The target was bacterial 2-amino-4-hydroxy-6-hydroxymethyldihydropteridine pyrophosphokinase: MSDAPHTVYLSLGSNLGDREALLDHALDLLRGNAGTIAAVSGTYETEPWPPGADQPMFLNLAAELVTQFSPEELMTRILQVEQVLGRVREKKWAPRTIDIDILFFDDRVIHSDTLHIPHPHIAERAFVLEPLYEIAPDFTHPEAGETVSEMLRKYREQPNRTS

The starting design was an 83-residue minibinder: QSEEEEERREIMKRIEILIEMLPAILQRAAEAEEEERRRARRGGGSREARERRRRQRRRKYNLMRMIAARLIKLIRELIRALQ

Folding the sequences together gives this model.
Amino acid sequence: MSDAPHTVYLSLGSNLGDREALLDHALDLLRGNAGTIAAVSGTYETEPWPPGADQPMFLNLAAELVTQFSPEELMTRILQVEQVLGRVREKKWAPRTIDIDILFFDDRVIHSDTLHIPHPHIAERAFVLEPLYEIAPDFTHPEAGETVSEMLRKYREQPNRTS
Amino acid sequence: QSEEEEERREIMKRIEILIEMLPAILQRAAEAEEEERRRARRGGGSREARERRRRQRRRKYNLMRMIAARLIKLIRELIRALQ
Repeated sequence: MSDAPHTVYLSLGSNLGDREALLDHALDLLRGNAGTIAAVSGTYETEPWPPGADQPMFLNLAAELVTQFSPEELMTRILQVEQVLGRVREKKWAPRTIDIDILFFDDRVIHSDTLHIPHPHIAERAFVLEPLYEIAPDFTHPEAGETVSEMLRKYREQPNRTS
Repeated sequence: QSEEEEERREIMKRIEILIEMLPAILQRAAEAEEEERRRARRGGGSREARERRRRQRRRKYNLMRMIAARLIKLIRELIRALQ
């Protein structure tokens, strides 16, 4: 770690197998391969997406990662962690042992064929906003200009949303 | 030519990352095994509570073994892809 570290926020989810153990192992592998885990939220149990899918409930959490890796190198390492934890998808919309998403990478904005940072659906997902609020309520979305607190409040104020 | 070289470089990078994961997985497995031995000696609590904790520890240990086996399998597959 020779350069200034990057602050990254991750969303982790699991709805297949021993969900708590898989999330714990995911954090351990990230600590050994991606950087230092500075904060971890509690776990939140949520319904699968899309609504009405015949799949088990998700267990979700958010994590703060401090890393020296570029966004692209970090994504490569995340994909390897997912693969090691048994993420094999032969069919669309199948249950998943583990999902790890990059929500924010410092204040960077990246929109390429392979990488979208900030994650495009943060403001629309309670299972992202609620855990993230626990560890980073004052963090400001670099495109929207709103804090996590503000995004969660707006999410909850919408009449067609429940949580 | 240059696409083939880039592909080989990416495969080698993936192998390096997977190998870096081995110490953490092995250390977690060793810690879980030591914890199992230590708690088996103590035997505290009700019979029902002890059995529940024993099953939970065994499931976690089995999951770690599966993760280690998958890691090794992935490394072998990537090495085969190089030649």

The site lay mainly on two target helices, spanning Ala21 to Asn33 and Glu73 to Leu85. Leu29, Val81, Val84 and Leu85 offered hydrophobic surface, alongside polar Asp24, His25, Asp28, Arg77, Gln80 and Gln83. The binder met them with two helices of its own.

All structures and effects described here were computed by prediction, not measured. Each mutation was made on the best design so far, called the reference, and compared with it.

## Round 1: Leu63 to Glu

Leu63, on the binder's second helix, packed against target Ala21, Leu22 and His25. According to the prediction, mutating it to Glu made the binder about as good at holding the target, and Leu stayed. Glu hydrogen-bonded to His25 but sat near target Asp18, so repulsion and lost packing may have offset the new bond.

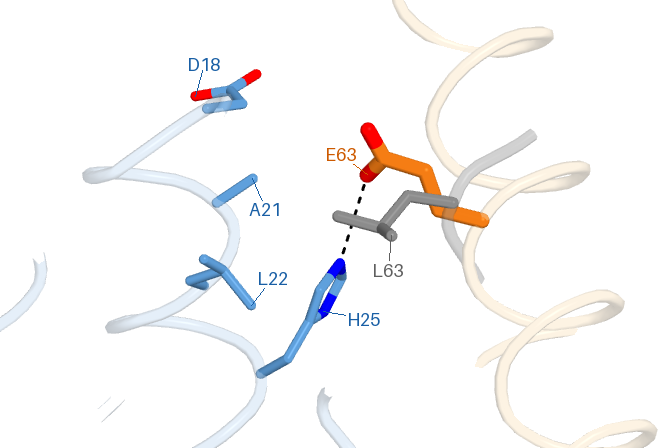
Leu63 to Glu near target Asp18, Ala21, Leu22 and His25, with the old side chain gray, the new one orange and target residues blue. Dashes in these pictures mark polar contacts in a single prediction; the description keeps to bonds found in a majority of the models.

## Round 2: Ile67 to Leu

One turn along, binder Ile67 rested on target His25 and Leu85. Swapping in Leu gave a weaker predicted binder, which was dropped. Leu kept both partners, but binder Leu63 lost contact with target Ala21 and Leu22, suggesting that the different branching shifted how the helix sat.

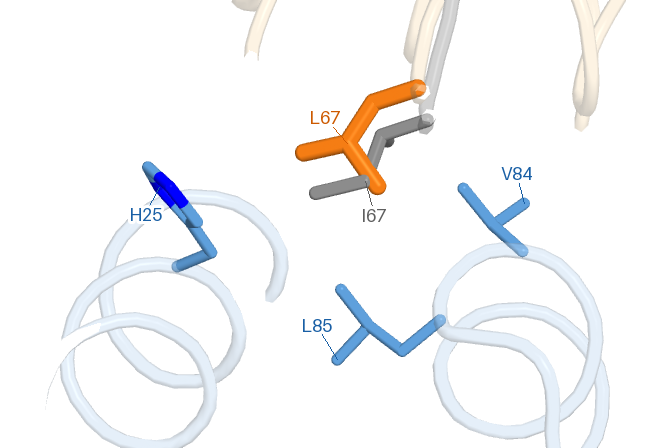
Ile67 to Leu beside target His25, Val84 and Leu85.

## Round 3: Arg28 to Lys

Arg28, on the binder's first helix, formed salt bridges with target Asp24 and Asp28. The Lys variant was modelled as roughly matching the reference and was not adopted. Lys bridged and packed against Asp28 alone, so the link to Asp24 appeared dispensable.

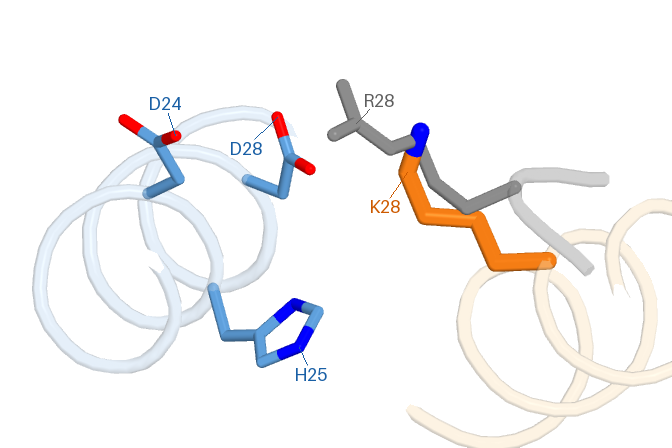
Arg28 to Lys with target Asp24, His25 and Asp28.

## Round 4: Ile25 to Leu

Binder Ile25, also on the first helix, leaned on target Leu29. By the model's reckoning, the Leu variant bound about as well as the reference, so Ile remained. Leu met the same residue, and an equally large hydrophobic side chain apparently served equally well.

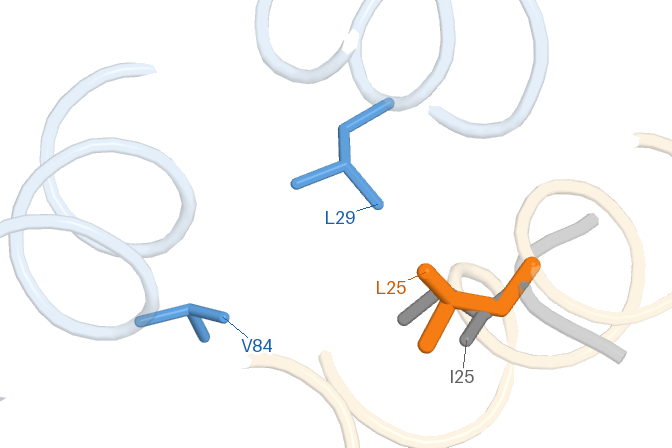
Ile25 to Leu near target Leu29 and Val84.

## Round 5: Arg70 to Leu

Arg70, on the binder's second helix, lay against target Val84 and Gly86, where a helix gave way to a loop. For predicted binding, Leu was very harmful and was rejected. The variant could not be placed reliably, leaving its contacts unknown. A helix end exposes backbone carbonyls, which may suit a long, positive side chain better than a shorter, nonpolar one.

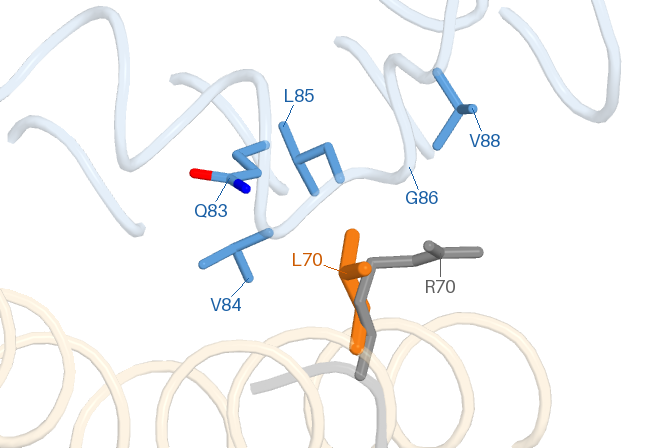
Arg70 to Leu, laid onto the reference pose, with target Gln83, Val84, Leu85 and Gly86.

## Round 6: Leu71 to Arg

The neighboring binder residue, Leu71, contacted target Val84. Arg seemed to diminish computed affinity sharply, and Leu was retained. No dependable binding arrangement emerged, plausibly because a bulky charged group would have to shed water to sit against hydrophobic surface.

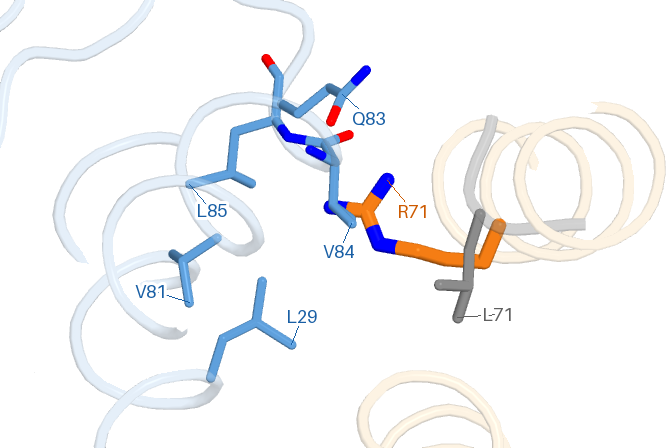
Leu71 to Arg, overlaid on the reference pose, with target Leu29, Val81, Val84 and Leu85.

## Round 7: Met21 to Gln

From the binder's first helix, Met21 reached both target helices, touching Leu29, Asn33, Gln80 and Val81. The prediction had Gln making the binder far worse at holding the target, so Met stayed. The variant's placement was uncertain. Gln has a similar length, which pointed to its polar amide as the likely problem in this partly hydrophobic groove.

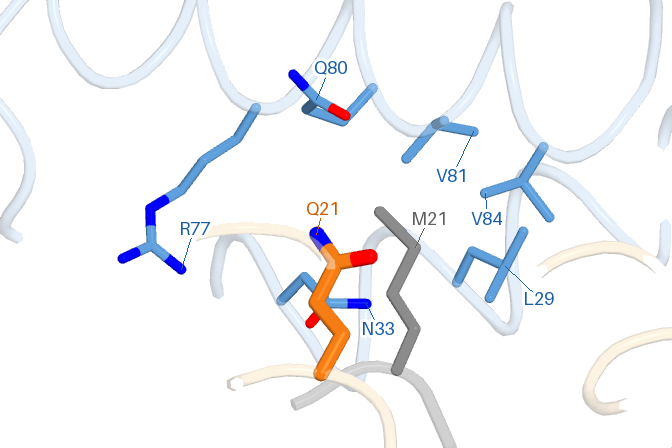
Met21 to Gln among target Leu29, Asn33, Gln80 and Val81.

## Round 8: Ile17 to Asp

A turn earlier, binder Ile17 packed against target Arg77 and Gln80. Swapping in Asp left a much weaker predicted binder, which was discarded. The model found no convincing way to seat it. Although those target residues have polar tips, Ile probably covered their hydrocarbon stems, a job that short, charged Asp does poorly.

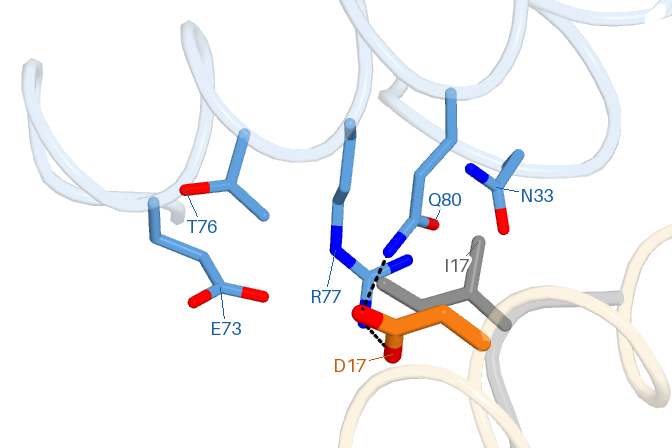
Ile17 to Asp near target Glu73, Thr76, Arg77 and Gln80.

## Round 9: Arg59 to Lys

Arg59, on the binder's second helix, only grazed target Asp18. The Lys variant was predicted to be about as good a binder as the reference, which stood. Lys made similarly faint contact, consistent with a peripheral position tolerating a change that preserved charge.

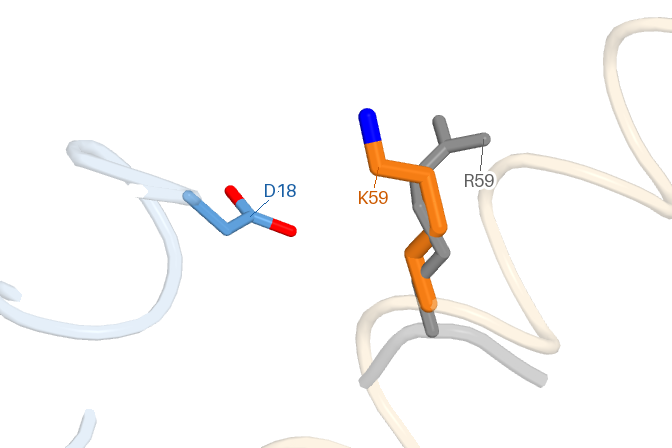
Arg59 to Lys beside target Asp18.

## Round 10: Ile25 to Val

Binder Ile25, still against target Leu29, was shortened by one carbon to Val. By the model's reckoning, this variant was a stronger binder, and it became the reference. Val hardly reached Leu29, while binder Arg59 gained a salt bridge to target Asp18. Since Leu had changed little, reduced bulk may have let the binder settle more favorably.

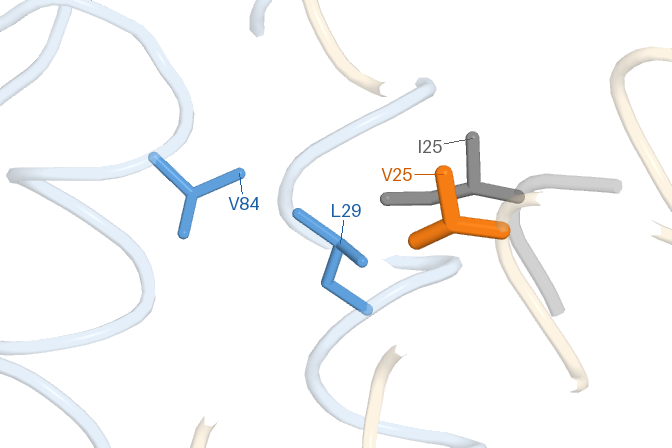
Ile25 to Val with target Leu29 and Val84.

## Round 11: Arg28 to Met

Binder Arg28 now packed against target Asp28 and formed a salt bridge with it. For predicted binding, Met was largely inconsequential and was not kept. It packed against target Asp28 and Leu29, and binder Met21 gained a backbone hydrogen bond with target Asn33. These contacts may have compensated for the missing charge pair.

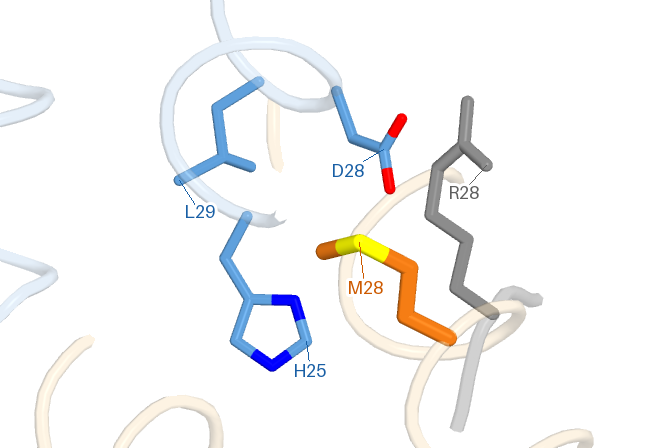
Arg28 to Met near target His25, Asp28 and Leu29.

## Round 12: Met64 to Glu

Met64, on the binder's second helix, rested on target His25. Glu seemed to enhance modelled affinity and was carried forward. It hydrogen-bonded to His25, while binder Arg28 gained packing on that ring and a salt bridge to target Asp24. Binder Arg59 lost its bridge to Asp18, and binder Leu63 its packing on His25. A polar partner for the histidine probably helped outweigh those losses.

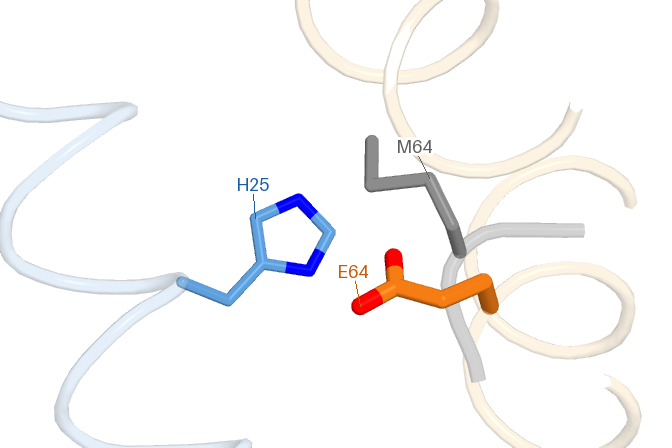
Met64 to Glu beside target His25.

## Round 13: Ala24 to Val

Ala24, on the binder's first helix, just brushed target Leu29. According to the prediction, Val made the binder better at holding the target, and it joined the reference. Val packed against target Asp28 and Leu29, likely filling space that Ala had left open. The gain came despite a lost salt bridge between binder Lys13 and target Glu73.

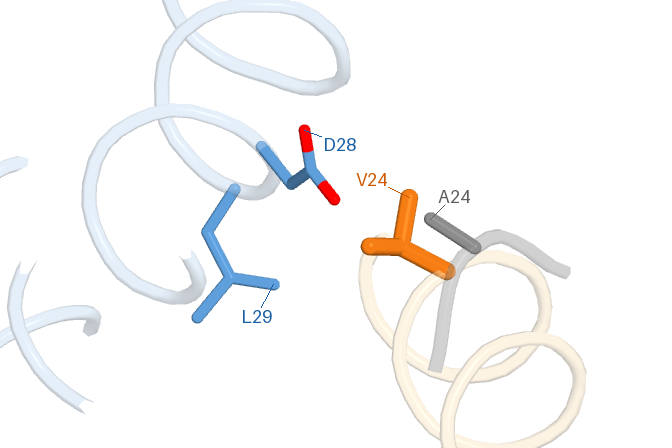
Ala24 to Val with target Asp28 and Leu29.

## Round 14: Leu71 to Ile

Binder Leu71 still sat against target Val84. Swapping in Ile left a weaker predicted binder, so Leu remained. Ile also touched Val84, but binder Arg14 lost its hydrogen bond to target Gln83. Branching nearer the backbone may have disturbed the fit, implying that shape mattered here as well as hydrophobicity.

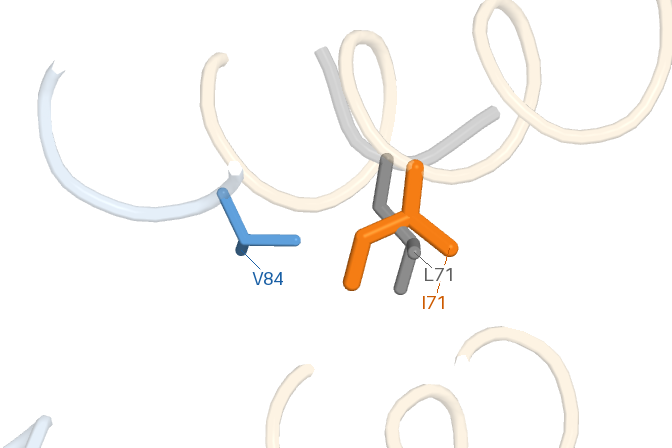
Leu71 to Ile beside target Val84.

## Round 15: Lys13 to Leu

Lys13, on the binder's first helix, now made only glancing contact with target Glu73. The Leu variant was computed to bind about as well as the reference and was set aside. Leu found no consistent partner, suggesting that this position contributed little.

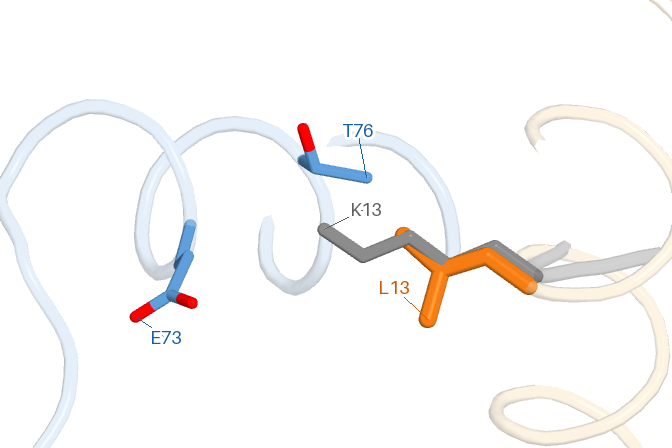
Lys13 to Leu near target Glu73 and Thr76.

## Round 16: Arg70 to Lys

In this reference, binder Arg70 hydrogen-bonded to the backbone of target Gln83 and packed against Val84. The model rated the Lys variant about as good a binder, and Arg stayed. Lys preserved both contacts and added a hydrogen bond to the backbone of target Gly86. Together with the Leu result, this suggested a need for a long, positive hydrogen-bond donor.

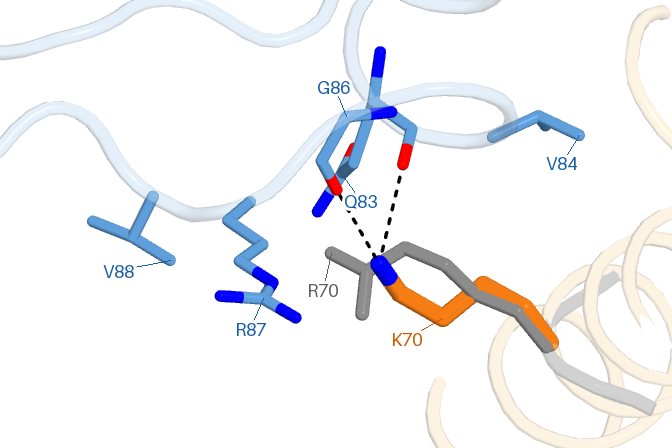
Arg70 to Lys with target Gln83, Val84 and Gly86.

## Round 17: Val24 to Ile

Binder Val24 lay against target Asp28 and Leu29. For predicted binding, enlarging it to Ile made little difference, so Val was kept. Ile held both contacts and also reached target Gly32, but Val had perhaps already filled the useful space.

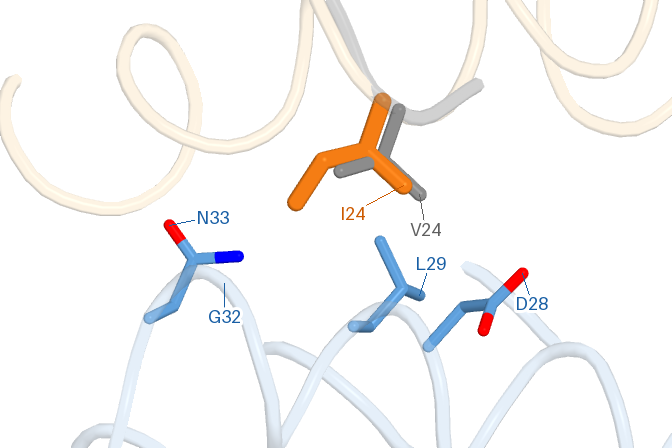
Val24 to Ile near target Asp28, Leu29 and Gly32.

## Round 18: Lys73 to Glu

Lys73, on the binder's second helix, had no persistent contact with the target. Glu seemed to leave predicted affinity essentially intact and was not adopted. It too lacked a steady partner, which probably explained the tolerance. Binder Lys13 regained its salt bridge to target Glu73 without evident benefit.

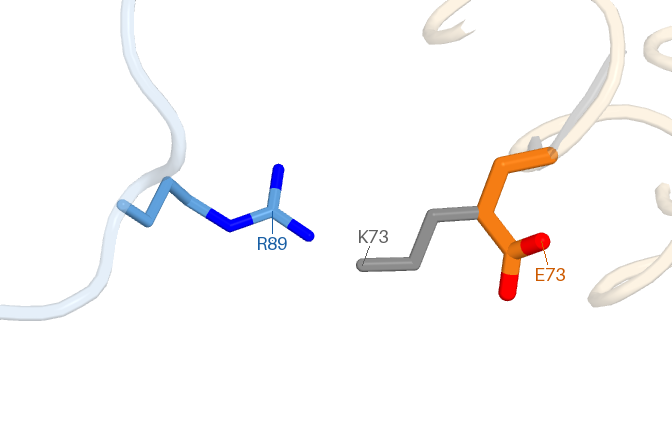
Lys73 to Glu with target Arg89.

## The final design and the target's preferences

The best design combined Ile25 to Val, Met64 to Glu and Ala24 to Val. It was predicted to bind far better than the start, with a confidently modelled interface.

Its sequence was: QSEEEEERREIMKRIEILIEMLPVVLQRAAEAEEEERRRARRGGGSREARERRRRQRRRKYNLERMIAARLIKLIRELIRALQ

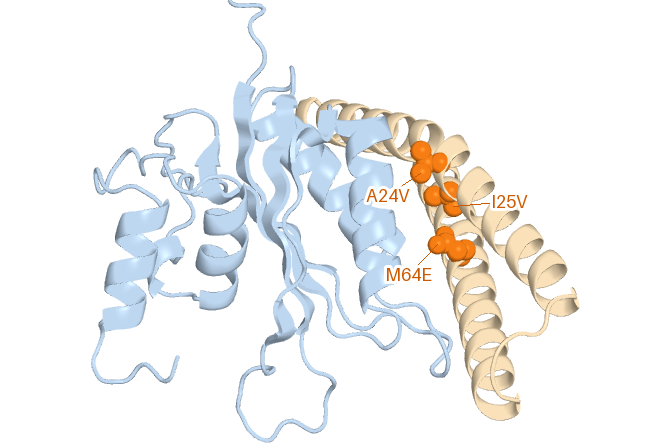
The whole final complex, with the target pale blue, the binder pale orange and side chains differing from the start as orange spheres.

The predictions favored a hydrophobic binder core of Ile17 against target Arg77 and Gln80, Met21 between the target helices, Ile67 against target His25 and Leu85, and Leu71 against target Val84. Near target Leu29, they preferred Val or Ile over Ala at binder position 24, and Val over Ile or Leu at 25.

Around that core, they favored binder Glu64 as a partner for target His25, and Arg or Lys at binder position 70 to reach the target backbone. Binder Arg14, Glu20 and Leu74 also made contacts but were never varied, while positions 13, 28, 59, 63 and 73 tolerated the mutations tried.

The changes to avoid, by these predictions, were polar or charged residues at binder positions 17, 21 and 71 and a nonpolar one at 70. Less severely, so was exchanging Ile and Leu at 67 or 71, even though the direct contacts survived.